Engineer: The target is the flagellar assembly factor FliW from Cohnella, and the binder is a 64-residue minibinder.

Target sequence: MVSGNEIGNNVVAETVVIVFEEGIPGFEHCKRFEFGEVEEAAPFGTLRSLDDEEISFLVVDPFLFYEEYEFDLPETATGELRLESAEPLLIRAIVTLREELESATINLVAPIAINIENKLGKQIILSNTPFSTRHQLFESNADK

Starting binder: HIRFSSETEKEKKKKMKKKIKEFEEILREALEELKESGLIESLNPVLFQKALIEIAFKLFLEKR

Predicted complex (target, then binder):
Amino acid sequence: MVSGNEIGNNVVAETVVIVFEEGIPGFEHCKRFEFGEVEEAAPFGTLRSLDDEEISFLVVDPFLFYEEYEFDLPETATGELRLESAEPLLIRAIVTLREELESATINLVAPIAINIENKLGKQIILSNTPFSTRHQLFESNADK
Amino acid sequence: HIRFSSETEKEKKKKMKKKIKEFEEILREALEELKESGLIESLNPVLFQKALIEIAFKLFLEKR
């Protein structure tokens, strides 16, 4: 049965299952996530847990929100993701949504690294960073 | 040892500015729909976020 999408809705979101072998901090029981990005909704995407139906994350490309965002990927994460180059690597940041959208935040201290070729993901906790877990999502620091 | 920098994404940001505004508007509409449903007071933060995300992407796909 085709879902409630009608013939007039011709865009089909593509998803891929990414394995977080250690889960995500705070959600360690969730190891399999359906990562979905629709080109028309870029840079926004979703991580929907296949292990707990109540858990879904909105994620964004953090480099599009903060011009000065940067970090070094730890060597341990490179090994855990089985990375041989940067080409298959995607970086996303988890968004927290609230009833006031102006209060929505992006967690720049704990980016998500995804090896899209090997379908492995890991949340990286940055230990020495000027960034915050609660950067404002819809306004840059320069606009405040 | 792999390094990322927002400087490599500068051109992507210019292309995406319009799309970001469009998605923000869809999130605002989804939030209004959730508020009108009367469910928002019964949702904890985890379920609130799931519901808002689901409504937003449903609206986005319907409006394409």
């Amino acid at each position: 049965m085709v879902s409630g999408n009608e013939i007039g809705n011709n865009v089909v979101a593509e998803t891929v299952v990414i394995v977080f072998e250690e889960g995500i901090p705070g959600f360690e029981h969730c190891k399999r996530f359906e990562f979905g990005e629709v080109e028309e909704a870029a840079p926004f995407g979703t991580l929907r847990s296949l292990d707990d139906e109540e858990i879904s994350f909105l994620v964004v490309d953090p480099f599009l929100f903060y011009e000065e965002y940067e970090f070094d990927l730890p060597e341990t994460a490179t090994g855990e993701l089985r990375l041989e180059s940067a080409e298959p690597l995607l970086i996303r940041a988890i968004v927290t949504l609230r009833e006031e959208l102006e209060s929505a935040t992006i967690n720049l201290v704990a980016p998500i690294a995804i090896n899209i070729e090997n379908k492995l993901g890991k949340q990286i906790i940055l230990s020495n960073t000027p960034f915050s877990t609660r950067h404002q999502l819809f306004e840059s620091n320069a606009d405040k | 040892h792999i390094r990322f920098s927002s400087e490599t994404e500068k051109e992507k940001k210019k292309k995406m500015k319009k799309k970001i505004k469009e998605f923000e508007e869809i999130l605002r509409e989804a939030l209004e729909e959730l508020k009108e449903s009367g469910l928002i007071e019964s949702l904890n933060p985890v379920l609130f976020q799931k519901a808002l995300i689901e409504i937003a992407f449903k609206l986005f796909l319907e409006k394409r």

What is the site like?

Analyst: It combines hydrophobic FliW residues, including F44, L58, L64, L97 and F138, with acidic ones such as E40, E67 and E102. The starting binder meets it with two helices and adjoining loops. Every structure and effect on binding here is computed by a prediction model, not measured.

Engineer: What happens with the binder mutations F48L and L61Y?

Analyst: They are predicted to be neutral, so the start remains the working design. In helix 2, L48 retains the phenylalanine's contacts with FliW R98 and E99. Y61 rests against FliW V38, whereas leucine only grazes the target's V11.

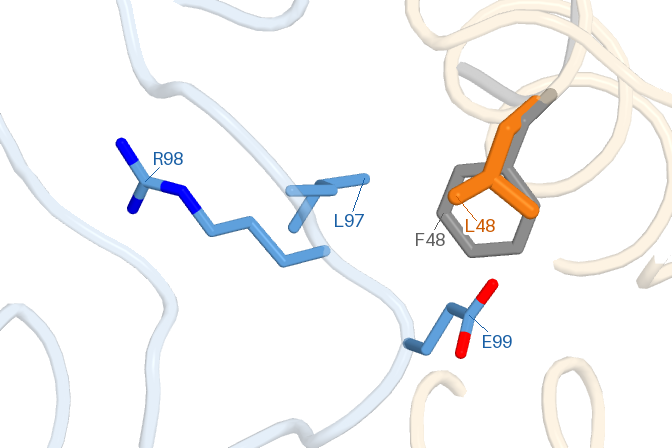
F48L beside FliW L97, R98 and E99, with the old side chain gray, the new one orange and target residues blue. Only one of the repeated predictions is pictured each time, with dashes for its possible hydrogen bonds; the text follows the consensus of the predictions, so the two can differ.

Engineer: And K13W, K19M and Q49F?

Analyst: These are predicted to impair binding severely and are dropped. Originally, binder K13 touches FliW L64, while binder K19 and Q49 hydrogen-bond to the target's backbone, the first at E39 and the second at S56 and L97. Methionine and phenylalanine side chains cannot donate those bonds, a possible cause, but the mutant cannot be placed reliably.

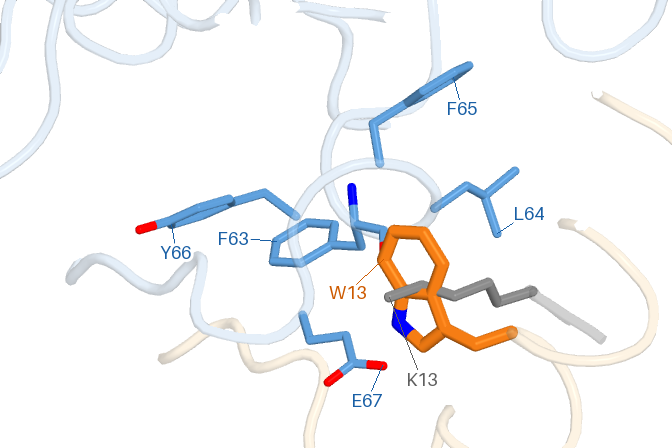
K13W with FliW F63, L64 and E67.

Engineer: What about I2N, K19N and E24R?

Analyst: This set is predicted to improve binding and becomes the working design. In helix 1, R24 keeps the contact with FliW F138 and adds a salt bridge to its E102, while N19 bonds to the target's backbone at E40 and A42 instead of E39. Binder position 2 loses its hold on FliW L73 and A86. A positive charge plausibly suits this acidic surface, though no mutation can be credited individually.

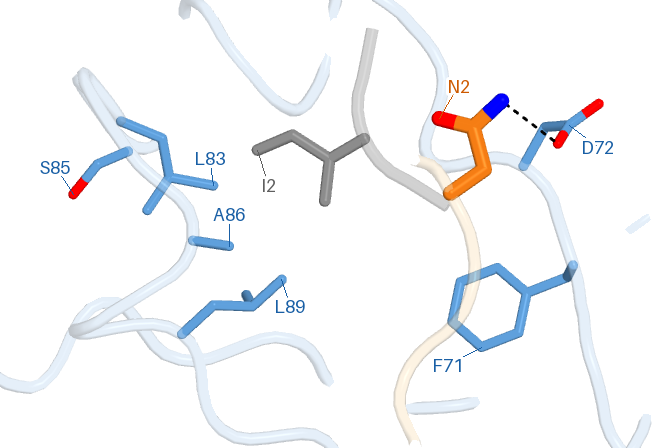
I2N with FliW F71, D72 and A86.

Engineer: How does K12Y fare?

Analyst: It is expected to help and is carried forward. The helix 1 lysine has no stable partner, but tyrosine lies against FliW L64. Covering that leucine with a ring probably outweighs the few contacts lost elsewhere, including binder N19's bond to FliW E40.

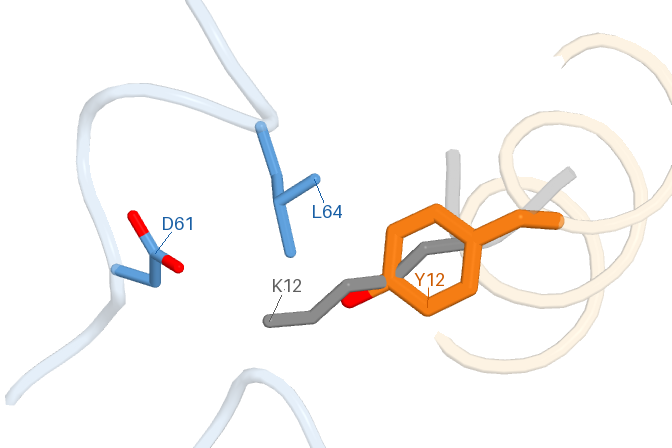
K12Y with FliW D61 and L64.

Engineer: Suppose Y12L is paired with F48L?

Analyst: The pair is predicted to destabilize the complex, so the working design stands. Binder position 12 loses FliW L64, and position 48 loses FliW L97. Leucine may lack the reach of the rings. Since F48L appears in an earlier neutral design, Y12L is the likelier cause, though it is not isolated.

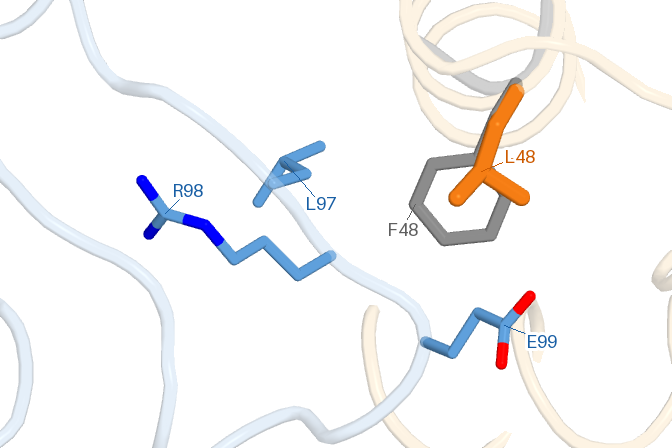
F48L with FliW L97, R98 and E99.

Engineer: What does M16R do?

Analyst: It is predicted to be highly damaging and is discarded. The helix 1 methionine sits against FliW A42 and L64; arginine meets FliW P43 and L64. Contact persists, so the likely cost is placing a charge among nonpolar side chains.

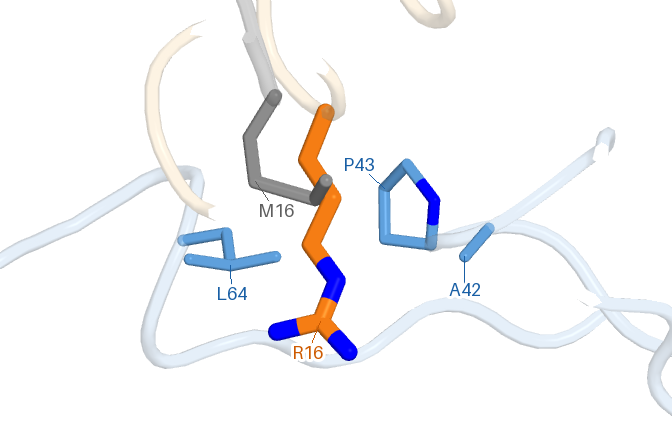
M16R with FliW A42, P43 and L64.

Engineer: And K21L with F60R?

Analyst: They are predicted to be tolerated, without gain, and are not kept. Helix 1 position 21 has no lasting target contact either way. In helix 2, R60 gives up FliW V38 but still touches the target's E40 and A41 and bonds to that glutamate's backbone, perhaps an even trade.

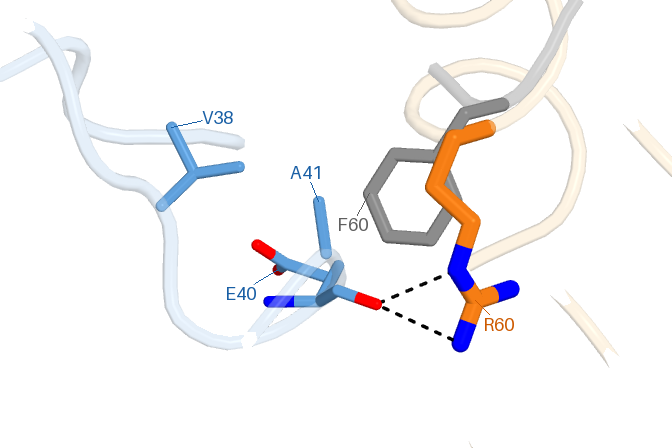
F60R with FliW V38, E40 and A41.

Engineer: How about F60M alone?

Analyst: Binding is expected to stay about the same, and the working design keeps F60. Methionine covers FliW V38, E40 and A41 just as phenylalanine does, suggesting that a ring is unnecessary here.

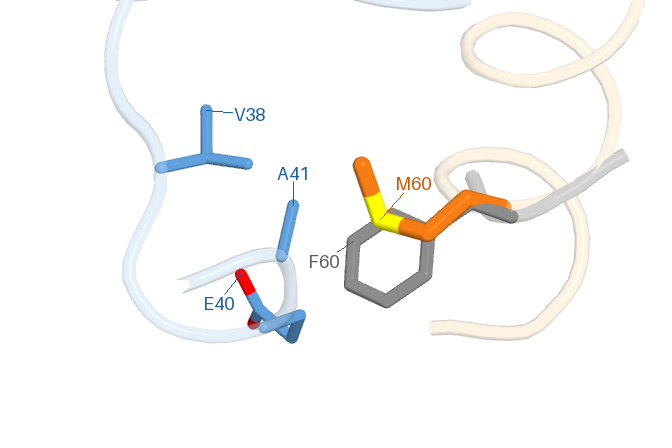
F60M with FliW V38, E40 and A41.

Engineer: What follows from N19E?

Analyst: That is expected to hurt, so N19 stays. Its amide hydrogen-bonds to the backbone of FliW A42, whereas glutamate only brushes FliW E40 and A42. A carboxylate cannot donate a hydrogen bond and may also be repelled by the acidic residues nearby.

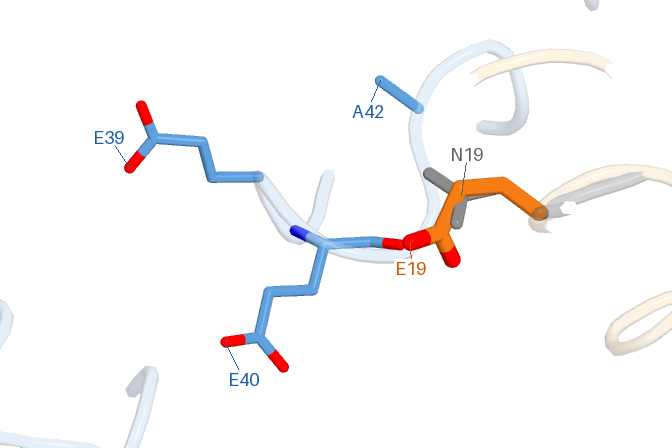
N19E with FliW E39, E40 and A42.

Engineer: What if F23Y, F60G and R64F come together?

Analyst: The design is predicted to be neutral and is not adopted. Y23 preserves helix 1's aromatic contact with FliW F44. G60 loses FliW V38, E40 and A41, but the binder's terminal F64 takes them over, replacing arginine's salt bridge to FliW E40. One ring may be compensating for the other.

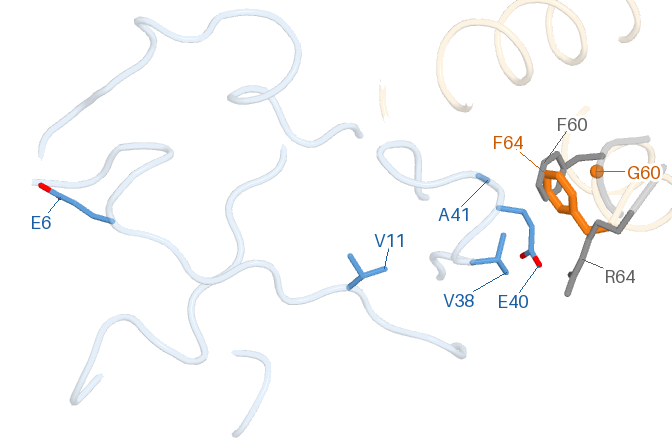
R64F and F60G with FliW V38, E40 and A41.

Engineer: And F23N with L31K?

Analyst: These are predicted to be strongly deleterious and are left out. In the working design, helix 1 sets F23 against FliW F44 and L31 against FliW E99. Making both polar plausibly disrupts the helix's hydrophobic face, but there is no trustworthy mutant structure, and their effects cannot be separated.

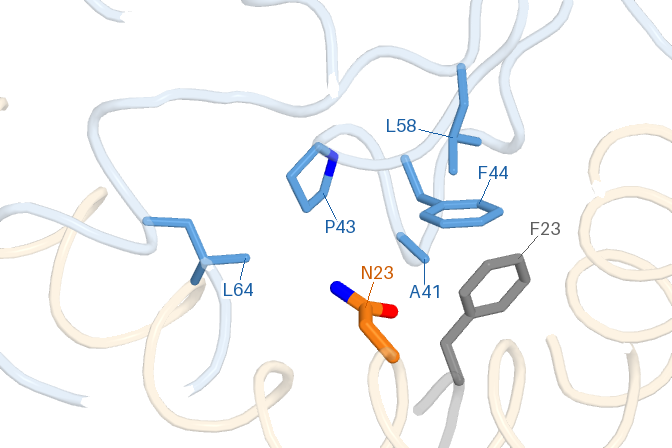
F23N with FliW A41, F44 and L58.

Engineer: How do I20M, L27M and R28W compare?

Analyst: They are predicted to destabilize the complex greatly, so none is kept. All three helix 1 positions lose partners: M20 loses FliW P43 and F44, M27 loses FliW F138, and W28 cannot form the salt bridge to FliW E102. Flexible methionines may fit less snugly than branched side chains, though the missing charge could matter too.

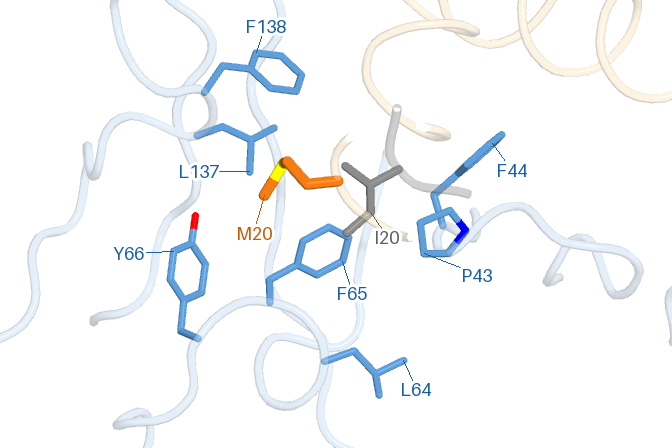
I20M with FliW P43, F44, F65 and F138.

Engineer: What about E7L and K13R?

Analyst: The pair is predicted to be beneficial and joins the working design. In helix 1, R13 retains lysine's salt bridge to FliW E67 and also lies against that residue. Loop position 7 has no consistent target contact before or after. Arginine's broad charged group may fit better, but removing a negative charge could also suit an acidic target.

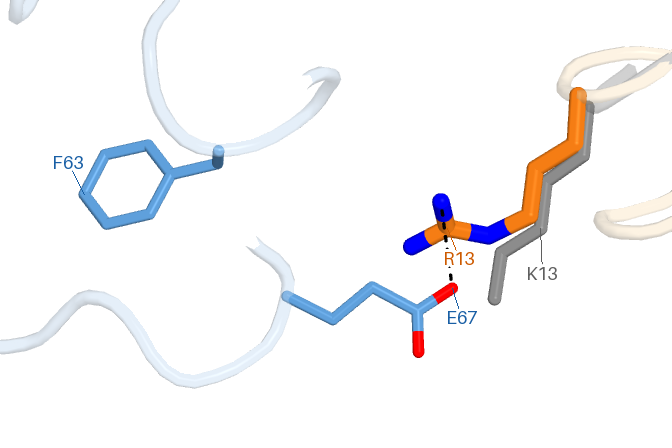
K13R with FliW F63 and E67.

Engineer: And N44S with P45F?

Analyst: They are expected neither to help nor to hurt, and are set aside. Loop position 44 stays free of the target. At the start of helix 2, F45 reaches FliW T96, which proline does not, yet this extra contact brings no predicted benefit.

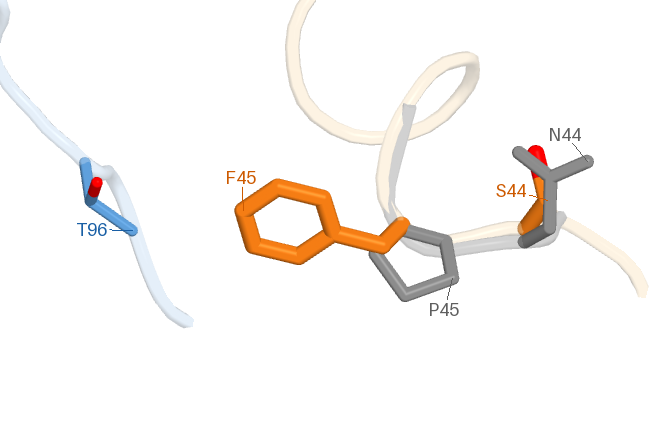
P45F and N44S with FliW T96.

Engineer: What comes of I40V, L47Q and F60A?

Analyst: This trio is predicted to be tolerated, leaving the working design unchanged. Loop residue V40 still meets FliW E99. In helix 2, Q47 only skims leucine's partner, FliW E54, and A60 largely withdraws from FliW E40 and A41. Those contacts appear dispensable.

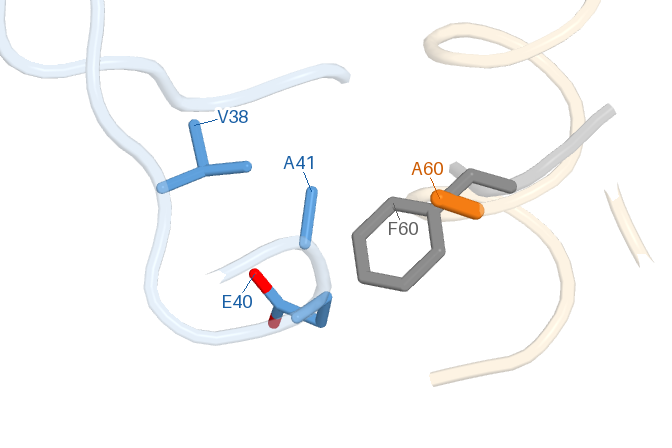
F60A with FliW V38, E40 and A41.

Engineer: How does R24Y turn out?

Analyst: It is predicted to impair binding, so R24 remains. Tyrosine keeps FliW F138, touches its L101 and hydrogen-bonds to its E102, but arginine's salt bridges to FliW E102 and D143 disappear. Binder R28 also loses its bridge to FliW E102. Charge pairing seems worth more here than added packing.

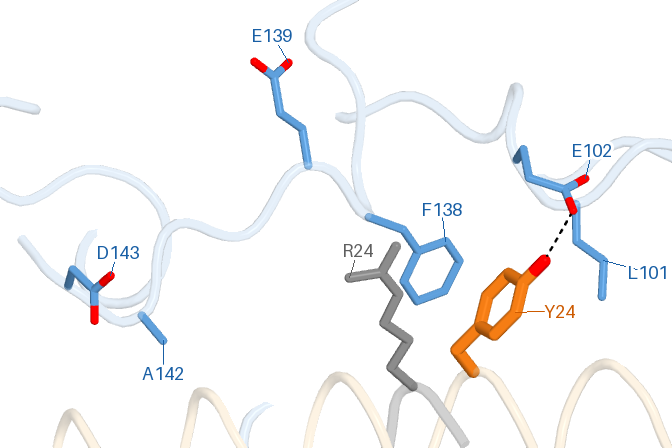
R24Y with FliW L101, E102, F138 and D143.

Engineer: And S5E?

Analyst: It is predicted to be neutral and is not retained. Neither side chain at this loop position steadily engages FliW, which probably explains the indifference.

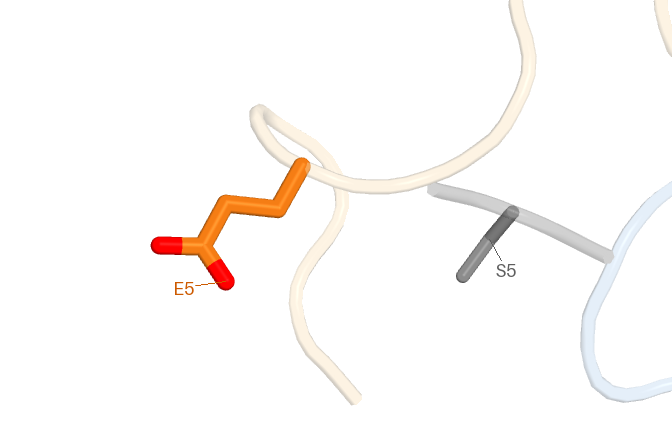
S5E, with the old binder laid onto the new pose and no target residue close enough to draw.

Engineer: Which design is best overall?

Analyst: The one carrying I2N, E7L, K12Y, K13R, K19N and E24R, which is predicted to improve binding greatly over the start.

Final binder: HNRFSSLTEKEYRKKMKKNIKEFREILREALEELKESGLIESLNPVLFQKALIEIAFKLFLEKR

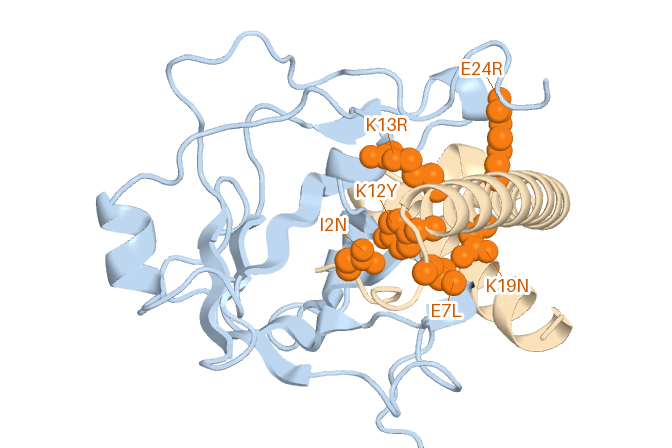
The whole final complex, with FliW pale blue, the binder pale orange and side chains that differ from the start as orange spheres.

Engineer: So what does FliW want from a binder?

Analyst: The predictions favor a hydrophobic face on helix 1: an aromatic at 12 and methionine at 16 against FliW L64, a ring at 23 against FliW F44, and branched I20, L27 and L31, although the evidence for 20, 23, 27 and 31 comes from combined mutations. Around that face, they favor binder arginines at 13, 24 and 28 for FliW E67, E102 and D143, and a hydrogen-bond donor at 19 for the target's backbone.

In the modelled helix 2, Q49 and K50 bond to FliW's backbone, while binder F48, L52, I53 and F57 cover the area around FliW L97 and L58, though none is tested alone. Binder positions 5 and 60 appear permissive. The predictions argue against charge at 16, an acid at 19 and loss of the positive charge at 24, and, less specifically, against making the hydrophobic face polar or removing its neighboring backbone bonds.